# Shaping a nanobody against a STAS domain

A tryptophan on a helix is the only aromatic residue in the site examined here, on a STAS domain-containing protein from Nitrospirota. All structures and effects on binding described below come from computation rather than experiment.

Target sequence: MLKITTETDPGRTRITLEGKLAGPWVNELARCWQAAAAQSPNSVQVNLASVTFIDEEGKALLMEMYRSGVELVANGCMNRCVIEKIIASVEERKR

Starting nanobody: EVQLVESGGGLVQPGGSLRLSCAASGYTFSIVLMGWYRQAPGKGREFVAAIFSSGLTFYADSVKGRFTISRDNSKNTVYLQMNSLRAEDTAVYYCAATREGSAGVSYWGQGTQVTVSS

The predicted pose of the binder on its target:
């Protein structure tokens, strides 16, 4: 189960995730992001601080979001380590 | 500069099928995501489907199982196969492309009308 909360300021969208980014909820996040992207924001942020699990499709989506310019943020060592691995993977693919 | 040209729209009966195409031209090397949105009269533009350069795909719940997005990398072309069409699918369908590092859609096509009517 994943709770997705979207907050929109002028030119900025913040998407907060709580729970497990897995299964059908990966597609739901993609939908929420694409709805925000269509409004031509200056920035999009995804907050992973309350995420407890990310499956392989979830990691793949987060990698593509990062490539597209989405900011990924988290508190805590575990979620920061996941974000750091995603960033490293994307930077290596740009080579 | 990237240009997106949609084709394949038209009039179709409920239960029918259409295949939309979107051809991208110009400096396409930085495009990481292509997809489709639609807009019905009096409504906002709604996400339909997207495909990343990696091949990963995502769909709106309202079209999942009926629509399939695909990509022909050799032609820089993205397709939307629409099956089991319903009156609610009537809209102008827009191709969209996102550049690497862009937070939002970078390029929009001109749109192609899809009308589902008996």
């Amino acid at each position: 189960m994943l709770k997705i909360t979207t907050e929109t300021d002028p030119g900025r969208t913040r998407i907060t995730l709580e729970g497990k980014l897995a299964g059908p909820w990966v597609n739901e996040l993609a939908r929420c992001w694409q709805a925000a992207a269509a409004q031509s924001p200056n920035s999009v942020q995804v907050n992973l601080a309350s995420v407890t699990f990310i499956d392989e499709e979830g990691k793949a989506l987060l990698m593509e979001m990062y490539r597209s310019g989405v900011e990924l943020v988290a508190n805590g060592c575990m979620n920061r380590c996941v974000i750091e691995k995603i960033i490293a993977s994307v930077e290596e693919r740009k080579r | 500069e990237v240009q997106l040209v949609e084709s394949g729209g038209g009039l179709v009966q409920p239960g029918g099928s259409l295949r939309l195409s979107c051809a991208a031209s110009g400096y396409t090397f930085s495009i990481v995501l292509m997809g489709w949105y639609r807009q019905a009269p009096g409504k906002g533009r709604e996400f339909v489907a997207a495909i990343f350069s990696s091949g990963l795909t995502f769909y709106a719940d309202s079209v999942k199982g009926r629509f399939t997005i695909s990509r022909d990398n050799s032609k820089n072309t993205v397709y939307l196969q629409m099956n089991s069409l319903r009156a609610e699918d009537t809209a102008v369908y827009y191709c969209a492309a996102t550049r690497e590092g862009s937070a939002g859609v970078s390029y929009w096509g001109q749109g192609t009308q899809v009308t589902v009517s008996s």

Residues are numbered sequentially along each chain, not by an antibody scheme.

At the start, the binder's framework residues Tyr37, Phe47 and Trp108 rest against target Arg31, Gln34 and Ala38. Its CDR2 loop spans the helices carrying target Trp33 and Glu64, while CDR3 forms backbone hydrogen bonds with target Ala37, Arg67 and Ser68. Each mutant is built from, and compared with, the working design, meaning the best design so far.

## S102L, A103N and V105L

What happens when S102L, A103N and V105L enlarge three CDR3 side chains?

Prediction: The mutant is a poorer predicted binder. Binder Ser102 and Ala103 originally hydrogen-bond to the backbone of target Ser68, and Val105 to that of target Ala37. The mutant cannot be placed reliably, so its contacts are unknown and no single mutation takes the blame.

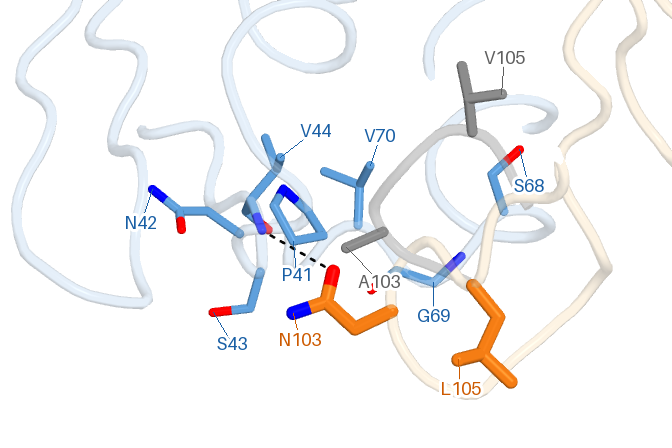
A103N and V105L are shown with old side chains in gray, new ones in orange and target residues, including Ser43 and Ser68, in blue. Only one of the repeated predictions is pictured each time, with dashes for its possible hydrogen bonds; the discussion ignores those that don't recur across predictions.

## A103I

What does A103I do on its own?

Prediction: It is predicted to impair binding greatly. The methyl group of binder Ala103 sits against target Ser43, whereas the isoleucine mutant has no dependable pose. The loop, in its present sequence context, may struggle to accommodate a branched side chain.

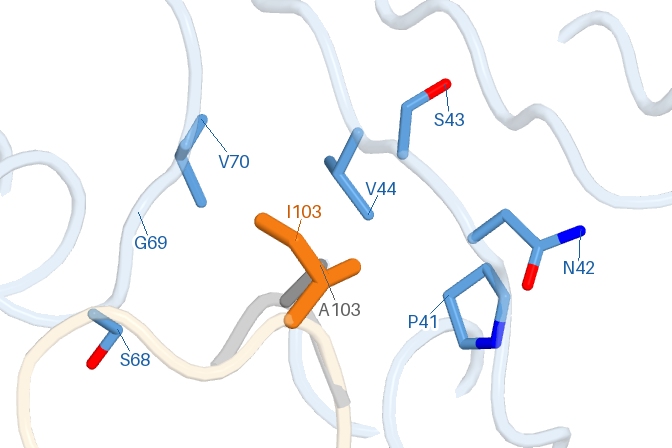
A103I appears beside target Pro41, Ser43, Val44 and Ser68.

## F52L

How does CDR2 respond to F52L?

Prediction: The mutation is predicted to impair binding. Binder Phe52 touches target Trp33, Leu61 and Glu64, but leucine reaches only Glu64. Binder Leu33 now meets target Trp33 and Gln34, and the hydrogen bond to Glu64 passes from binder Ser54 to Ser53. This rearrangement may contribute to the cost.

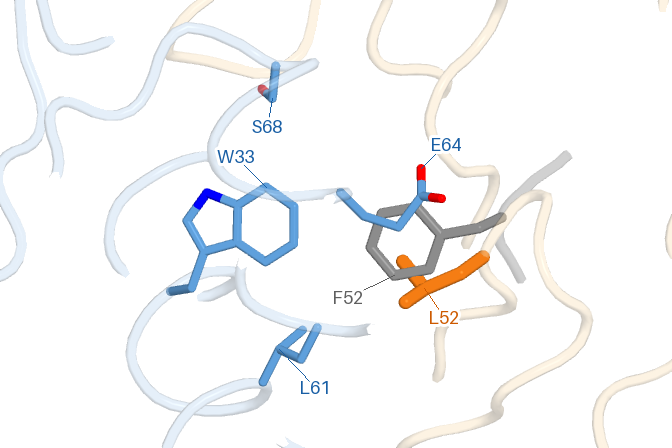
F52L is shown with target Trp33, Leu61 and Glu64.

## F58L, E100D and A103N

What follows from combining F58L, E100D and A103N?

Prediction: A much poorer predicted binder results, with no reliable placement. Binder Phe58 normally covers target Val26, Asn27, Ala30 and Leu61, binder Ala103 meets target Ser43, and binder Glu100 is peripheral. Losing the broad aromatic ring could matter, but its effect is not isolated.

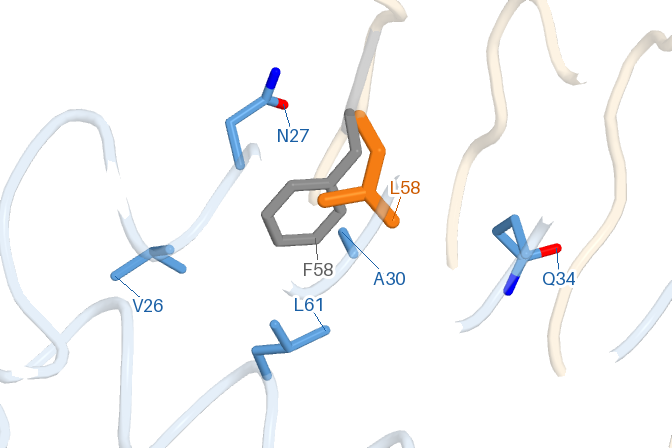
F58L, overlaid on the earlier pose, lies near target Val26, Asn27, Ala30 and Leu61.

## V32W, F58V and Y59V

How do V32W, F58V and Y59V fare together?

Prediction: They are predicted to impair binding severely. Besides removing the binder's Phe58 ring, they enlarge Val32, which leans on target Arg67, and replace binder Tyr59, whose backbone bonds to target Asn27. Without a trustworthy pose, the cause remains unresolved.

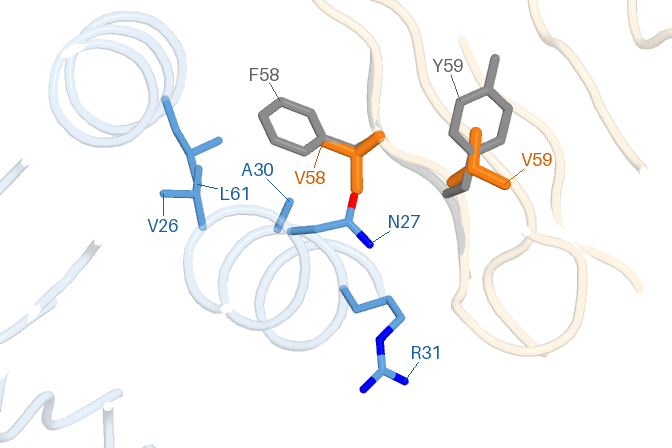
F58V and Y59V are laid onto the earlier pose beside target Asn27, Ala30 and Arg31.

## S54Y, F58Y and E100D

What is the effect of S54Y, F58Y and E100D?

Prediction: This is a far poorer predicted binder. A bulky ring replaces binder Ser54, a hydrogen-bond partner of target Glu64. The binder also gains a hydroxyl at 58 and a shorter acid at 100. The new arrangement is too uncertain to read.

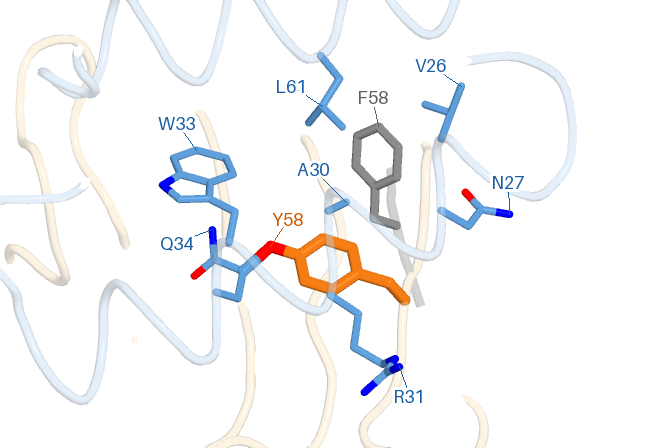
F58Y is drawn with target Val26, Asn27, Ala30 and Leu61.

## S53G, L56D and S102T

Where do S53G, L56D and S102T lead?

Prediction: The set is predicted to impair binding sharply, and no convincing pose emerges. Binder Ser53, Leu56 and Ser102 originally contact target Arg67, Ala60 and Ser68, respectively. Glycine removes a hydrogen-bonding hydroxyl, and aspartate brings charge to a nonpolar contact. Either could be costly.

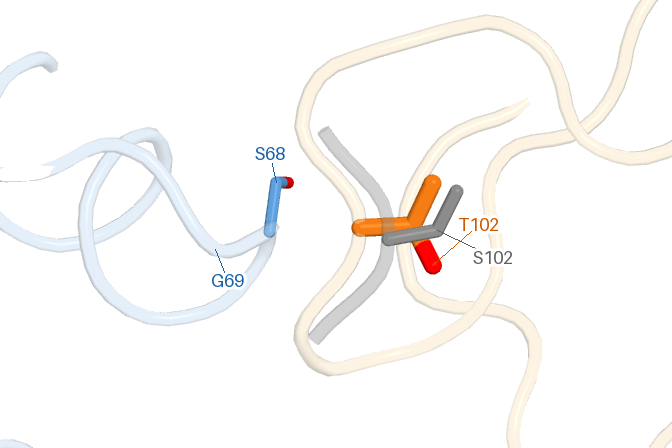
S102T is superimposed on the earlier pose near target Ser68 and Gly69.

## R99T

Does R99T alter predicted binding?

Prediction: Yes, it gives a poorer predicted binder. Both arginine and threonine at binder position 99 only graze target Ser68, so direct contacts do not explain the loss.

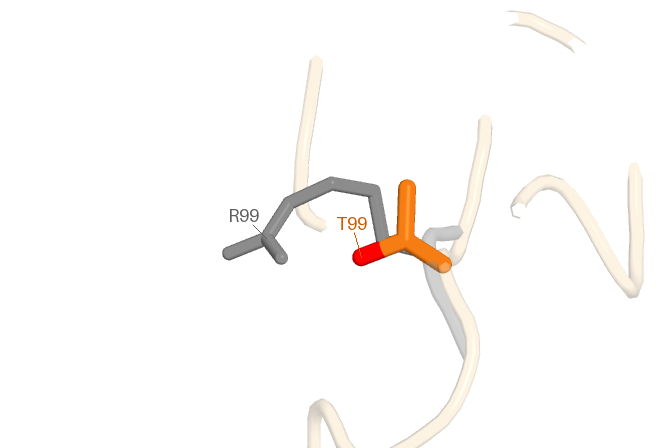
R99T is shown with no target residue close enough to draw.

## S54Y

What does S54Y do by itself?

Prediction: It is predicted to impair binding greatly. The small hydroxyl side chain of binder Ser54 bonds to target Glu64, while the mutant has no credible placement. Tyrosine holds its hydroxyl much farther from the backbone and probably cannot reproduce that geometry.

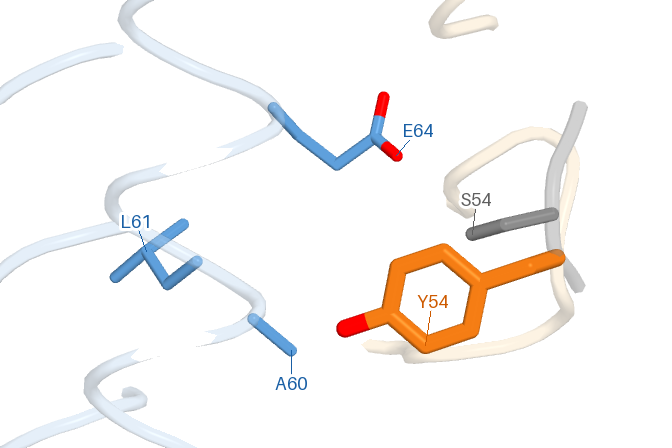
S54Y appears with target Ala60, Leu61 and Glu64.

## F52V

How does F52V compare with the working design?

Prediction: Predicted binding is essentially unchanged, and Phe52 stays. Like leucine, valine touches only target Glu64, while binder Leu33 picks up target Trp33 and Gln34. Here, however, binder Ser54 keeps its bond to Glu64, which may explain why valine is tolerated and leucine is not.

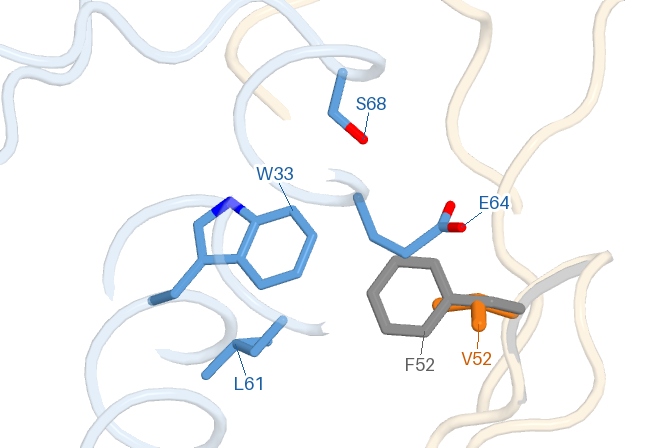
F52V is drawn beside target Trp33, Leu61 and Glu64.

## S102T

What comes of S102T alone?

Prediction: The mutant is a comparable predicted binder and is not adopted. Threonine preserves the backbone bond to target Ser68, which needs no side-chain atoms. Binder Gly101 gains a backbone bond to Ser68 too, and binder Ala103 shifts from target Ser43 to Val44, without clear net benefit.

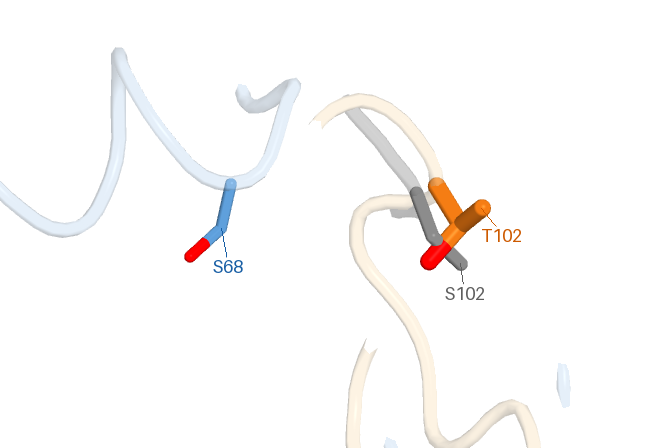
S102T is shown next to target Ser68.

## L56Q, G104N and V105A

How does the design take L56Q, G104N and V105A?

Prediction: It becomes a much poorer predicted binder, with no settled pose. Binder Leu56 and Val105 normally make nonpolar contacts with target Ala60 and Ala37, and binder Gly104 skims the surface. Reduced hydrophobic contact or loop flexibility might be responsible.

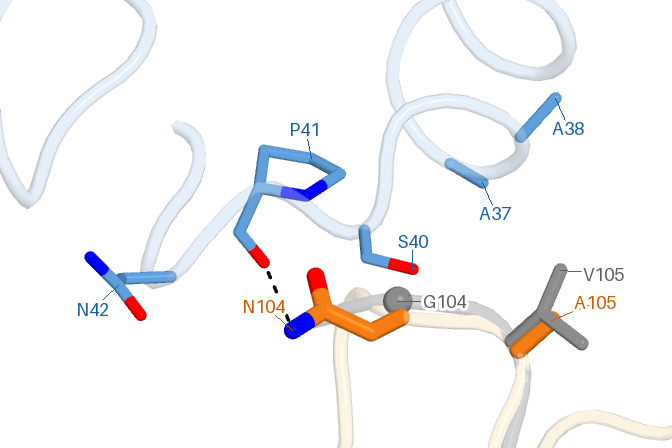
G104N and V105A appear near target Ala37, Ala38 and Pro41.

## L33Q

What happens when L33Q places an amide in CDR1?

Prediction: The mutation is predicted to improve binding, and this mutant becomes the working design. Binder Leu33 only brushes target Trp33 and Gln34, whereas glutamine hydrogen-bonds to Gln34. Amides both donate and accept hydrogen bonds, so they make natural partners. The new bond apparently outweighs the lost contact between binder Phe52 and target Leu61.

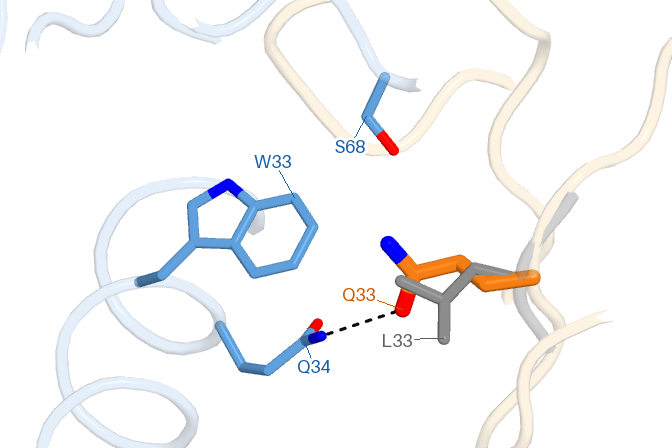
Binder L33Q is shown with target Trp33, Gln34 and Ser68.

## L56I, A103D and G104L

With Gln33 in the binder, what do L56I, A103D and G104L do?

Prediction: They are predicted to impair binding heavily, leaving the pose uncertain. In the working design, binder Leu56 touches target Ala60, and binder Ala103 lies against target Pro41 and Ser43. A charge at 103 may be hard to bury, and replacing binder Gly104 may strain the loop.

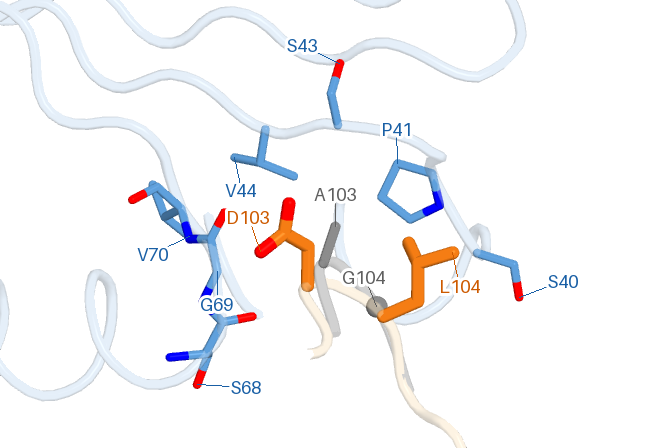
A103D and G104L are overlaid on the earlier pose near target Pro41, Ser43 and Val44.

## V105F

What does an aromatic ring, introduced by V105F, change?

Prediction: The result is a poorer predicted binder. Phenylalanine retains valine's packing and backbone bond with target Ala37, but binder Tyr37 loses a hydrogen bond to target Gln34. The ring may disturb this neighbouring polar contact.

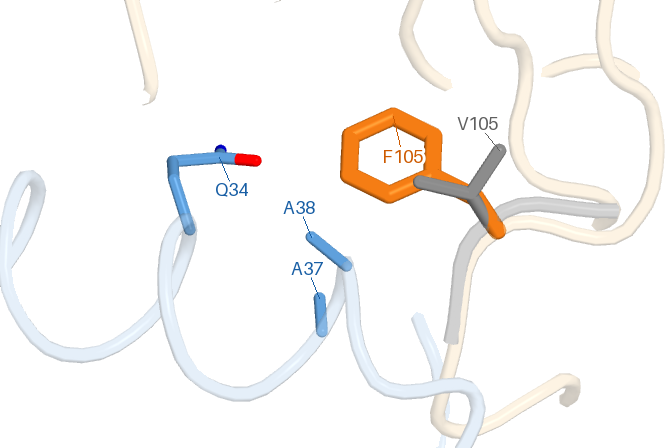
V105F is drawn with target Gln34, Ala37 and Ala38.

## T98A, A103I and V105I

How do T98A, A103I and V105I act together?

Prediction: They give a better predicted binder, and all three enter the working design. Where binder Ala103 touches target Pro41 and Ser43, isoleucine also reaches Asn42, Val44 and Gly69 and makes a backbone bond to Ser68. Binder Ile105 keeps valine's contacts with target Ala37, while binder Ala98 gives up a faint contact with target Ser68. The salt bridge from binder Asp61 to target Arg31 disappears.

The broader packing at 103 is a plausible source of the gain, yet A103I alone is strongly unfavorable in the starting design. Its value seems to depend on binder Gln33, Ala98 or Ile105, whose roles cannot be separated here.

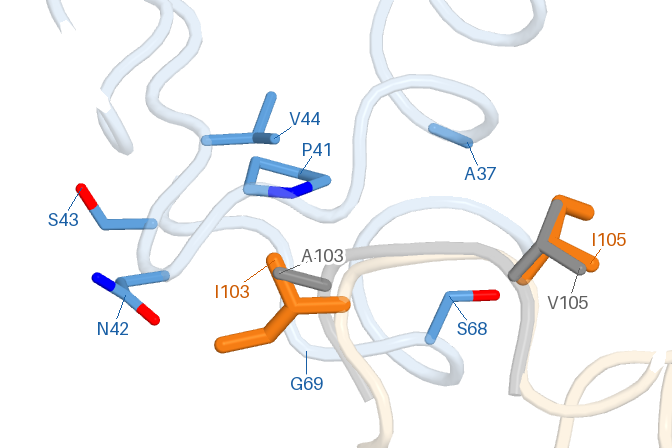
A103I and V105I appear with target Ala37, Pro41, Ser43, Val44 and Gly69.

## I103G

What happens when I103G removes that side chain?

Prediction: It is predicted to impair binding. Glycine keeps the backbone bond to target Ser68 but loses the packing against target Pro41 through Val44 and Gly69. This single mutation supports a real contribution from the isoleucine side chain in this setting.

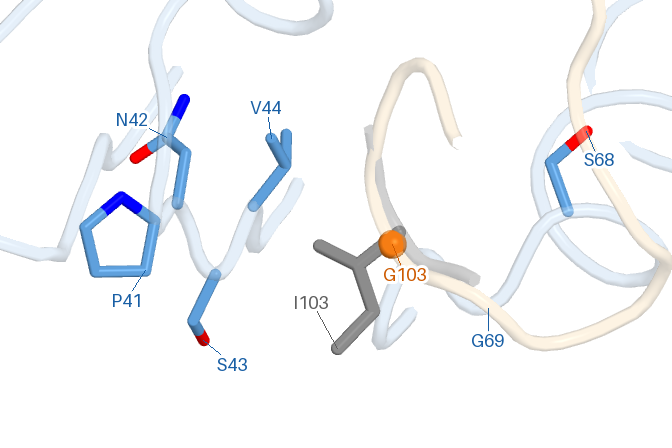
I103G is shown beside target Pro41, Asn42, Ser43, Val44 and Gly69.

## A50I, F58W and E100Q

What is the outcome of A50I, F58W and E100Q?

Prediction: The mutant is a far poorer predicted binder. Binder Ile50 presses on target Gln34, which alanine hardly reaches, and binder Trp58 spreads farther than phenylalanine, hydrogen-bonding to target Glu57. However, the working design's salt bridge from Glu100 to target Lys94 is lost, as is binder Leu56's contact with target Ala60. These losses, or crowding, may outweigh the added contacts.

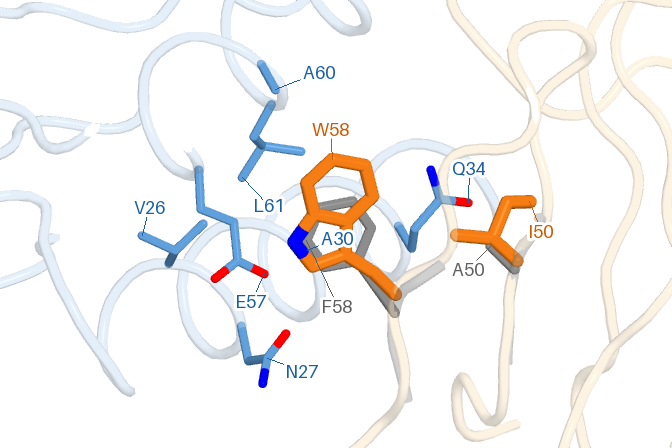
F58W and A50I are drawn with target Asn27, Gln34, Glu57 and Leu61.

## Q33L, I103A and G104T

What results from pairing the reversions Q33L and I103A with G104T?

Prediction: The combination is predicted to impair binding greatly. Binder Leu33 cannot make glutamine's bond to target Gln34, and binder Ala103 keeps its backbone bond but packs only against target Gly69. New contacts, including a bond from binder Thr104 to the backbone of target Ala37, evidently do not compensate. Threonine's own effect is not isolated.

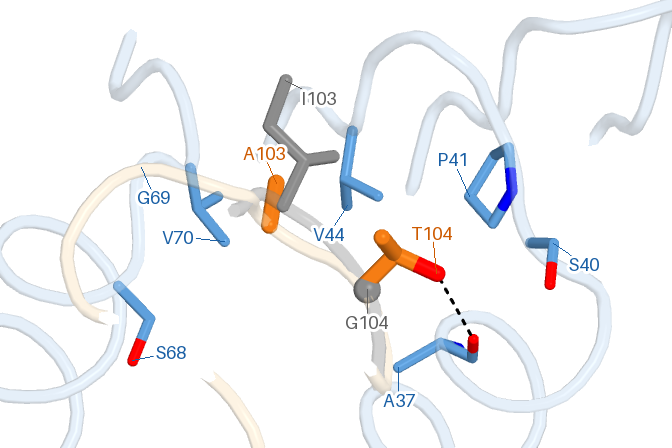
I103A and G104T appear near target Ala37, Pro41, Ser68 and Gly69.

## The resulting design

The best design overall carries L33Q, T98A, A103I and V105I. It is a far better predicted binder than the start, although confidence in its modelled interface is only moderate.

Final sequence: EVQLVESGGGLVQPGGSLRLSCAASGYTFSIVQMGWYRQAPGKGREFVAAIFSSGLTFYADSVKGRFTISRDNSKNTVYLQMNSLRAEDTAVYYCAAAREGSIGISYWGQGTQVTVSS

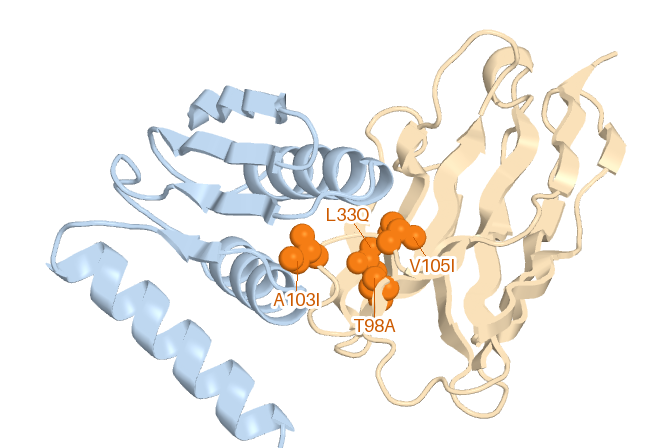
The whole complex is shown with the target pale blue, the binder pale orange and side chains that differ from the start as orange spheres.

## What this target wants from a binder

The predictions favor hydrogen-bond partners for target Gln34, supplied by binder Gln33 and Tyr37, with binder Phe47 and Trp108 packing along the same helix. In CDR3, they favor a backbone that pairs with target Ala37, Arg67 and Ser68, and a branched aliphatic residue at 105. Isoleucine suits binder position 103, against target Pro41 through Val44, when the other retained mutations accompany it.

In CDR2, the favored design keeps small hydroxyl side chains at 53 and 54 for target Arg67 and Glu64, leucine at 56 and phenylalanine at 58. It also retains Arg99, Gly104 and Glu100, the last opposite target Lys94. Of these positions, only 54 and 99 are tested individually. Valine at binder position 52 and threonine at 102 are tolerated in the starting design.

The predictions argue against tyrosine at binder position 54, phenylalanine at 105, leucine at 52, threonine at 99 and glycine at 103. Charges at 56 or 103 are also suspect, though they appear only in combinations. Added bulk seems to be favored only where the surrounding interface can accommodate it.